The target is a bacterial DUF7768 domain-containing protein.

Target sequence: MQKLRLKVYICSPYKNNPEENRRKALQYCRKAFEEGYLPIAPHAYFPQFLDETTEREQGLEMALQLLLECQELWVFGPEITEGMRREIEYAKKFGIPIKCFYFKKVDQVKEILKGSGTDEQKH

Starting minibinder: MPKIKKEVVVPLKVSEEEAYKIAEKLIDALEENGAEAVMTVIEFNDKGEAIKITIEIEVDEEN

In silico complex, binder last:
């Protein structure tokens, strides 16, 4: 009770497979909890009270506001959606450390960061 | 047959491109020596430099 958990933003896919991706996002939240963090995963619950077609922009704005309150961005690949790219770009812009979780190959890690465009073009 | 989960942790401070090369070589070496790489984690600081590579592996308890 004396120690506060640092907040981490869970960046993972949602829209293309909502049921499966919500389940995965909760597993990522569990991982963050077990590592001593406070997981923030708006895509796991915003759709329960927001209309995805008429209120998408407001949801994105609120999610980015929450990201700015987090100490780290945790990106879970291999799939990187357009919404995830915006979150990655926002974290880079505001100097929020990024941790990329990826199975096996460096190519999969590169794809996670490709959304910024800057790293790939420098090399 | 139970498997033991282990981590290989490499602190560093290199460009993103160098980190990819290092991680790939580490994964190849670990798998050539009987480990199964399960997950690679790369941490980047606020300047975009890679500061830590963690490779989670599984090995047979019998080995």
């Amino acid at each position: 009770m004396q120690k506060l958990r640092l907040k981490v933003y869970i960046c993972s896919p949602y829209k293309n497979n909502p049921e499966e991706n919500r389940r995965k996002a909760l597993q990522y939240c569990r991982k963050a909890f077990e590592e001593g963090y406070l997981p923030i995963a708006p895509h796991a619950y915003f759709p329960q009270f927001l209309d995805e077609t008429t209120e998408r922009e407001q949801g994105l704005e609120m999610a980015l506001q929450l990201l700015l309150e987090c100490q780290e961005l945790w990106v879970f690949g291999p799939e990187i959606t357009e919404g995830m790219r915006r979150e990655i770009e926002y974290a880079k812009k505001f100097g929020i450390p990024i941790k990329c979780f990826y199975f096996k190959k460096v190519d999969q890690v590169k794809e996670i960061l490709k959304g910024s465009g800057t790293d790939e073009q420098k090399h | 047959m139970p498997k033991i989960k282990k981590e290989v942790v490499v602190p560093l401070k290199v460009s993103e491109e160098e980190a990819y090369k290092i991680a790939e070589k580490l994964i190849d070496a670990l798998e050539e020596n009987g480990a199964e790489a399960v997950m690679t984690v790369i941490e980047f600081n606020d300047k975009g430099e890679a500061i830590k590579i963690t490779i989670e592996i599984e090995v047979d308890e019998e080995n």

All structures and outcomes here are computed predictions, with nothing measured in a laboratory.

## Variant 1

What does E16D+E56P do to the starting binder? The variant underperforms in silico, so the start remains the running best. Binder Glu16 had no stable contact, while Glu56 formed a salt bridge with target Lys31. No reliable complex is predicted, perhaps because proline removes that charge and disturbs the binder's third strand.

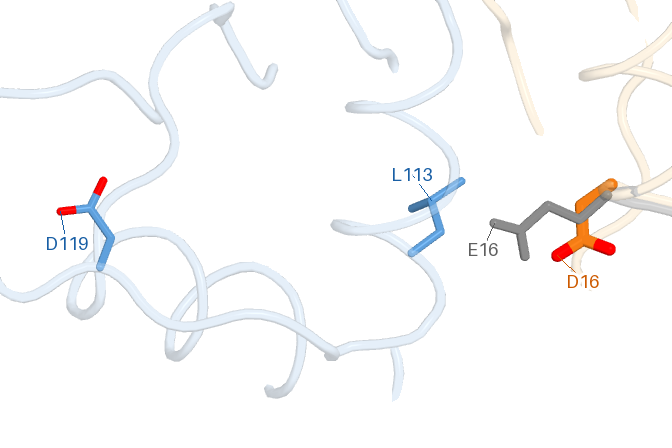
E16D beside target Leu113 and Asp119, with the old side chain gray, the new one orange and target residues blue. Each close-up shows one of several predicted models, with close polar atoms joined by dashes; the text goes by what most predictions agree on, which may be fewer bonds.

## Variant 2

How does Y20L+I27F+D46G compare? It is expected to be a stronger binder and becomes the running best. On the binder's helix, Leu20 meets target Tyr102 where Tyr20 had no regular partner, and Phe27 inherits the contact with target Lys104. Gly46, in a binder loop, only grazes the target. The pose shifts, exchanging Glu31's salt bridge to target Lys104 for one from Glu16 to target Lys92. No single mutation can take the credit.

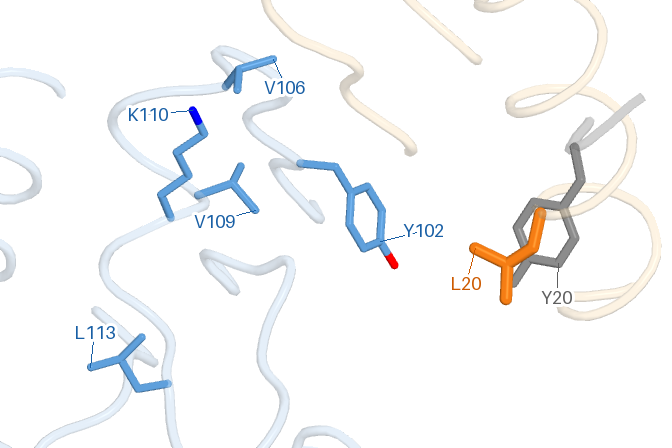
Y20L with target Tyr102, Val106, Val109, Lys110 and Leu113.

## Variant 3

What follows from E16S+G46Q? A weaker binder is expected, and both mutations are dropped. Binder Gln46 hydrogen-bonds to the backbone of target Gly95, which glycine only brushed, but Ser16 loses the salt bridge to target Lys92. That loss may outweigh the gain.

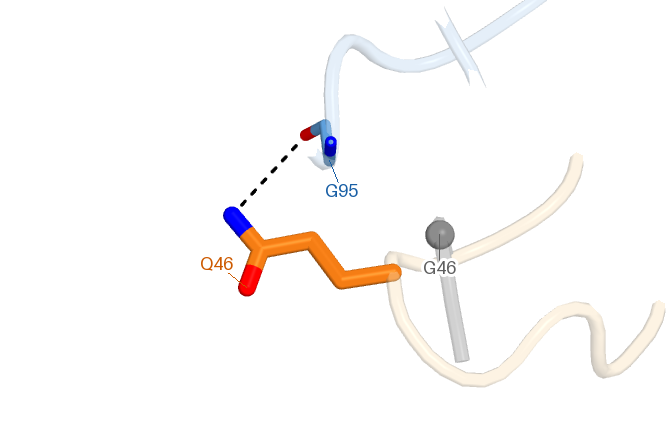
G46Q beside target Gly95.

## Variant 4

Where does L30F+V38I+E43D rank? It underperforms the running best in silico. Binder position 30 still has no lasting contact, position 38 remains marginal, and Asp43 lies against target Lys99 as Glu43 did. The pose shifts, however, and binder Leu20 and Ile42 leave target Tyr102, a possible cost despite Leu20's new contacts nearby.

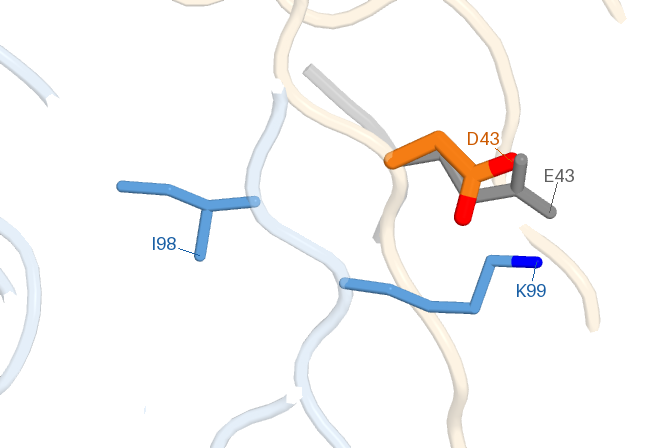
E43D with target Ile98 and Lys99.

## Variant 5

How does F44M+G46Y fare? It is expected to be a far weaker binder and is set aside. Binder Phe44 paired with the backbone of target Ile98 and rested against Ile98 and Cys100, while Gly46 skimmed the adjoining target loop. The variant cannot be placed reliably; losing the ring or crowding the loop could be responsible.

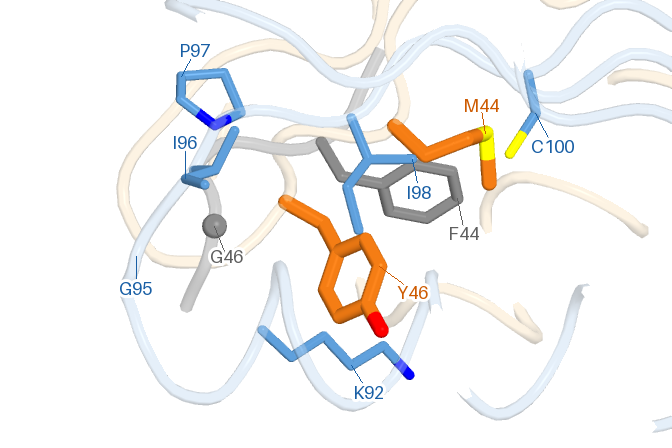
F44M+G46Y with target Lys92, Gly95, Ile96, Pro97, Ile98 and Cys100.

## Variant 6

What is the effect of E24I+V38L? The pair outperforms the running best in silico and is carried forward. Binder Ile24 reaches target Val106, where glutamate had no consistent contact. In the shifted pose, the formerly marginal position 38 forms a backbone hydrogen bond with target Lys104. Both hydrophobic packing and longer strand pairing plausibly help.

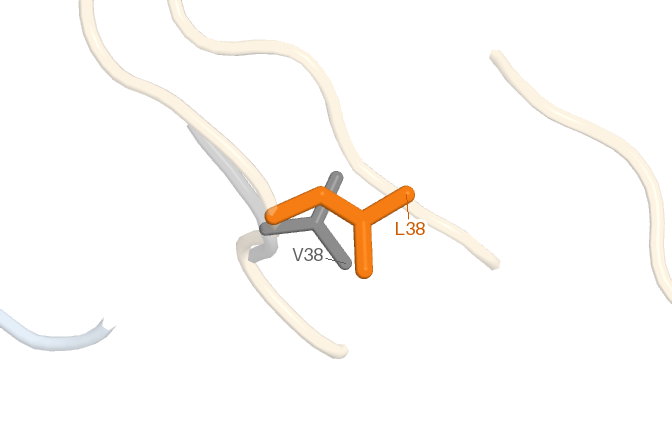
V38L, with no target residue near enough to be drawn.

## Variant 7

What happens with L20Y+A37I? The result is expected to be a stronger binder, and it takes over as the running best. Where leucine made only glancing contact, binder Tyr20 lies against target Val106, Val109 and Lys110 and hydrogen-bonds to target Tyr102 and the Val109 backbone. A ring with a hydroxyl can serve both roles. Binder Ile37 extends along target Lys104 and Lys105, largely beyond alanine's reach.

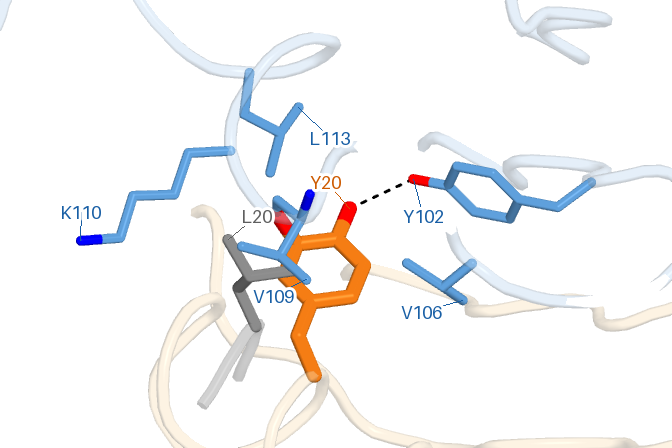
L20Y among target Tyr102, Val106, Val109, Lys110 and Leu113.

## Variant 8

How does the design respond to E31Y+F44W? It underperforms by a wide margin in silico, and neither mutation stays. Tyrosine cannot replace binder Glu31's salt bridge to target Lys105, and tryptophan may be too large where Phe44 met target Ile98, Cys100 and Leu113. With no dependable pose, both explanations are tentative.

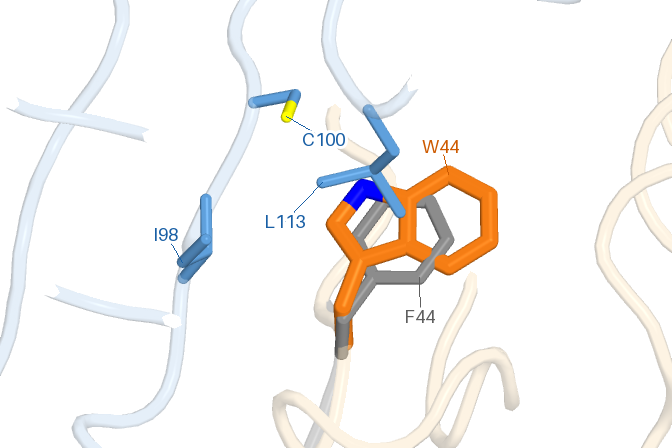
F44W with target Ile98, Cys100 and Leu113.

## Variant 9

What does E16F do alone? A far weaker binder is expected, so Glu16 stays. The side chain changes partners from target Leu113 to Lys110, and binder Leu38 loses its backbone bond to target Lys104. A bulky ring on the helix appears to disturb strand pairing elsewhere.

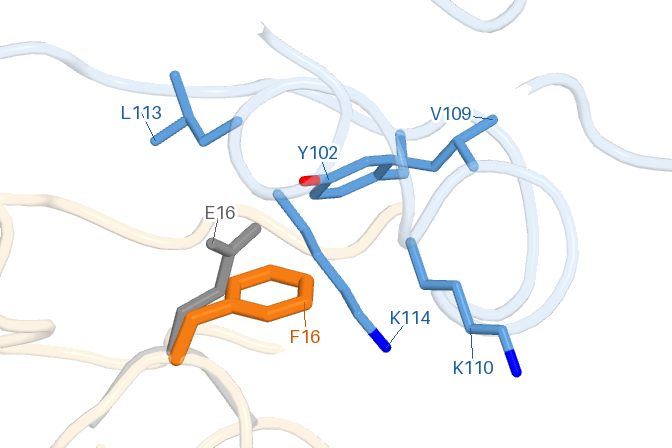
E16F near target Tyr102, Val109, Lys110, Leu113 and Lys114.

## Variant 10

Where does T40F land? It performs about the same in silico and is not adopted. Binder Phe40 keeps the backbone bond to target Tyr102 and adds packing against Tyr102 and Val109, but gives up threonine's hydrogen bonds to target Lys104. Gains and losses seem to cancel as the pose shifts.

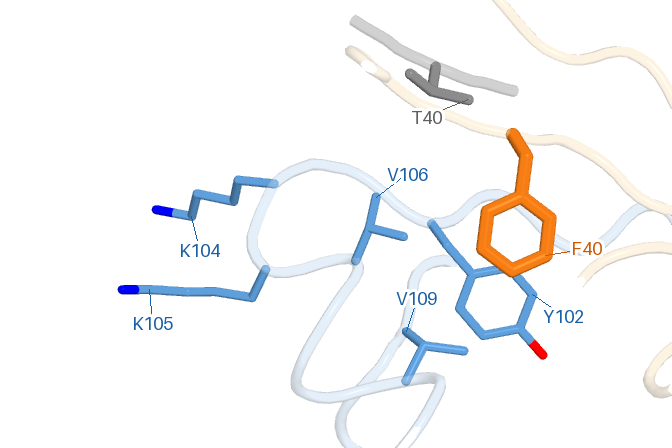
T40F with target Tyr102, Lys104, Lys105, Val106 and Val109.

## Variant 11

What comes of Y20W+V41R? This is expected to be a weaker binder, leaving the running best unchanged. Binder Trp20 touches target Tyr102 and Leu113 without tyrosine's hydrogen bonds. Binder Arg41 keeps valine's contact with target Phe101 but loses Lys99, possibly through charge repulsion.

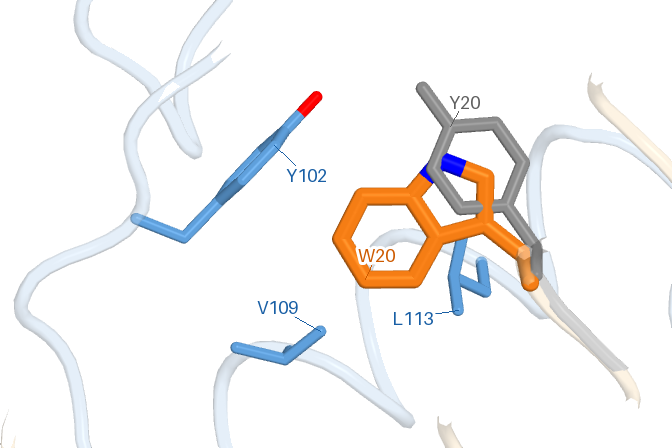
Y20W beside target Tyr102, Val109 and Leu113.

## Variant 12

How does F27I+I51T perform? It outperforms the running best in silico and replaces it. Binder Phe27 leaned on target Lys105 and Val106, whereas Ile27 merely brushes Val106 and Val109. Binder position 51 has no stable contact either way. Binder Ile24 gains target Leu113, but other interactions disappear, and the contacts do not explain the improvement.

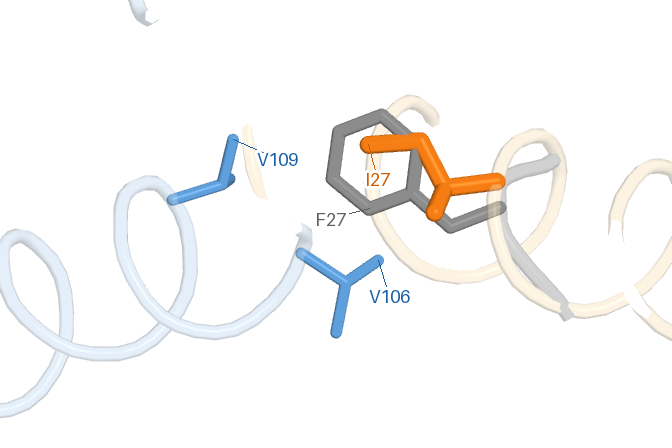
F27I with target Val106 and Val109.

## Variant 13

What does I27Q bring? A stronger binder is expected, making this the running best. Unlike the loosely engaged isoleucine, binder Gln27 rests against target Lys105 and hydrogen-bonds to the Val106 backbone. As the pose shifts, binder Glu16 trades its salt bridge with target Lys92 for hydrogen bonds to the backbone of target Ile112 and Leu113. This target loop seems to suit polar side chains that reach its main chain.

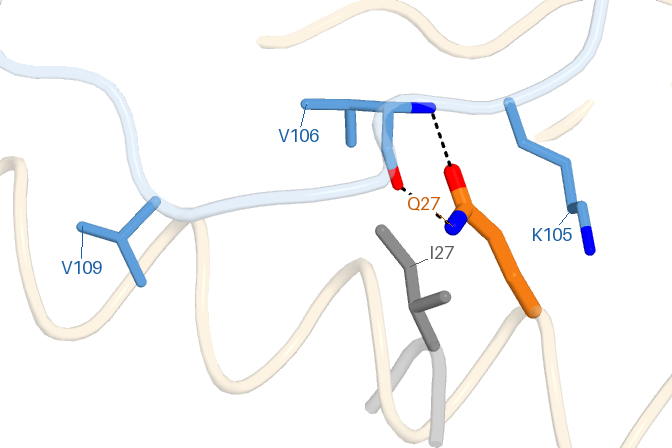
I27Q beside target Lys105, Val106 and Val109.

## Variant 14

How does E17F measure up? The two designs are about level in silico, and Glu17 is retained. Either binder side chain touches target Val109, so the ring apparently adds little.

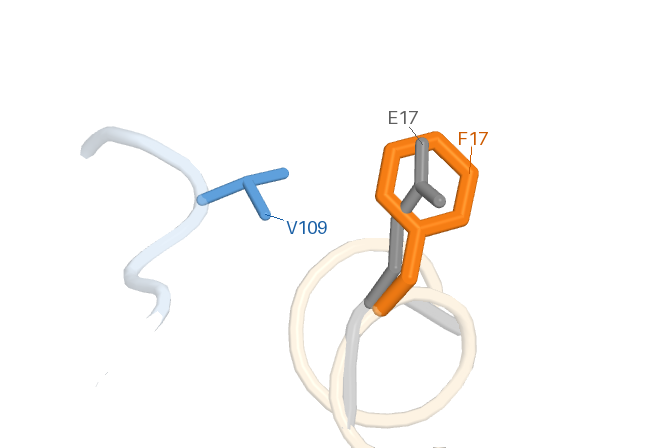
E17F next to target Val109.

## Variant 15

What results from I37D+E43L? The variant underperforms heavily in silico and is discarded. Binder Asp37 loses isoleucine's contacts with target Lys104 and Lys105 despite its complementary charge. Binder Leu43 still touches target Lys99, though without glutamate's negative charge, and Glu16 loses its bonds to the target backbone. Either mutation could contribute.

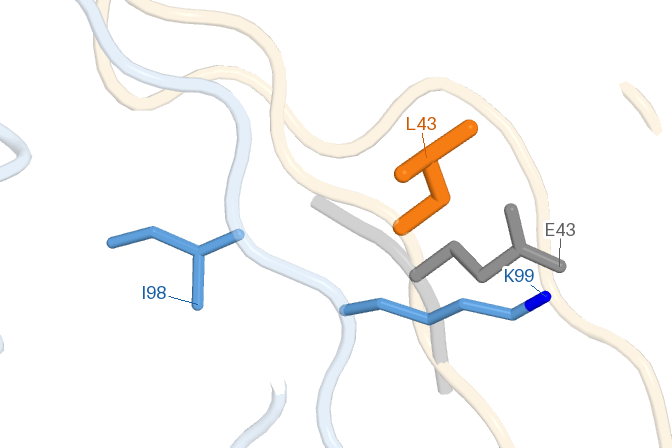
E43L with target Ile98 and Lys99.

## Variant 16

How does E16M+I24R+E43Q turn out? It is expected to be a much weaker binder, so the running best stands. Binder Met16 still meets target Leu113 but lacks glutamate's hydrogen bonds. Binder Arg24 hardly reaches the target's Val106–Gln108 stretch, which isoleucine covered, while Gln43 stays on target Lys99. A looser hold on the loop is the likely cause.

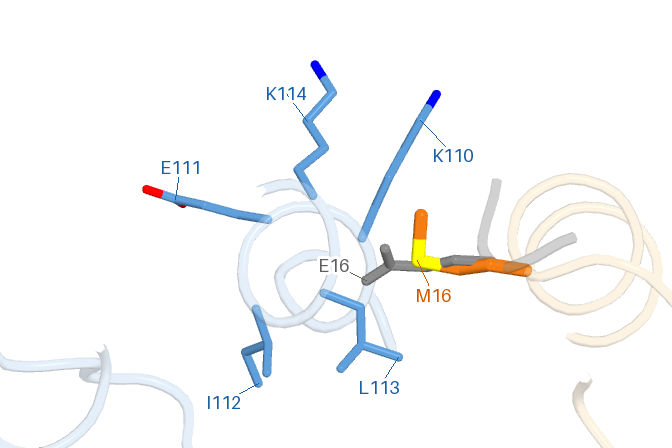
E16M alongside target Lys110 through Lys114.

## Variant 17

What about E17G+Y20Q? It roughly matches the running best in silico and is not kept. Binder Gln20 preserves tyrosine's hydrogen bond to target Tyr102 and its contacts with Val106 and Val109. Binder Gly17 swaps packing against target Val109 for a backbone bond to target Glu111. That gain may be offset by binder Ile37 and Leu38 releasing target Lys104.

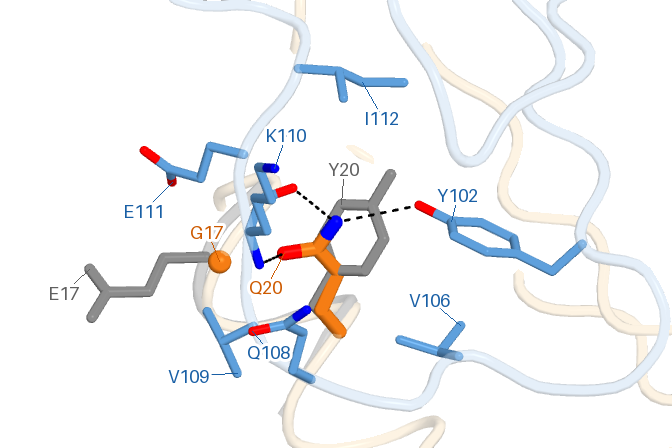
E17G+Y20Q with target Tyr102, Val106 and Gln108 through Ile112.

## Variant 18

What is the outcome of F44V? It underperforms in silico, and Phe44 stays. Binder Val44 retains the backbone bond to target Ile98 and the contact with Leu113, but loses packing against target Ile98 and Cys100. Valine is probably too short to fill the site.

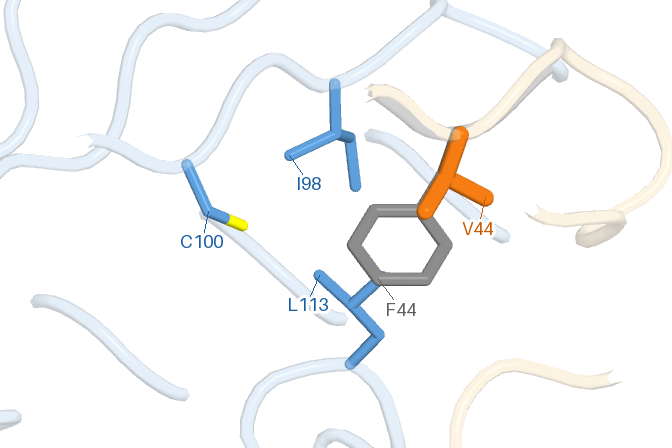
F44V with target Ile98, Cys100 and Leu113.

## What the target wants

Variant 13 is the overall best and is expected to be a far stronger binder than the start. It carries E24I+I27Q+A37I+V38L+D46G+I51T.

Final sequence: MPKIKKEVVVPLKVSEEEAYKIAIKLQDALEENGAEILMTVIEFNGKGEATKITIEIEVDEEN

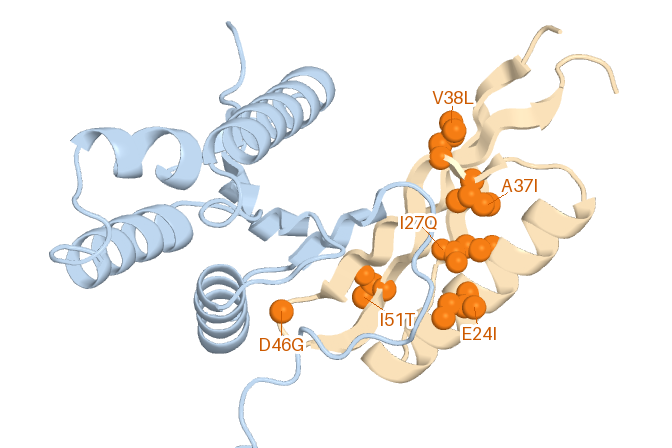
The final complex, with the target pale blue, the binder pale orange and side chains that differ from the start as orange spheres.

The predictions favor a binder strand whose positions 38, 40, 42 and 44 pair with the target backbone from Lys104 to Ile98. Phenylalanine is preferred at 44, and nonpolar Ile37 and Val41 lie against target lysines. Binder Glu31 and Glu36 add salt bridges to target Lys105 and Lys104, respectively.

On the binder's helix, they favor Glu16 and Gln27 for hydrogen bonds to the target loop's backbone, with hydrophobic Ile24 against target Val106. Position 20 appears to suit a side chain that both packs and hydrogen-bonds to target Tyr102, such as tyrosine or perhaps glutamine.

Single mutations argue against phenylalanine at binder position 16 and valine at 44, and show no benefit from phenylalanine at 17 or 40. Every variant replacing Glu16 or Phe44 underperforms in silico. Charged residues at 24, 37 or 41 and proline at 56 also look unfavorable, though each is tested only alongside other mutations.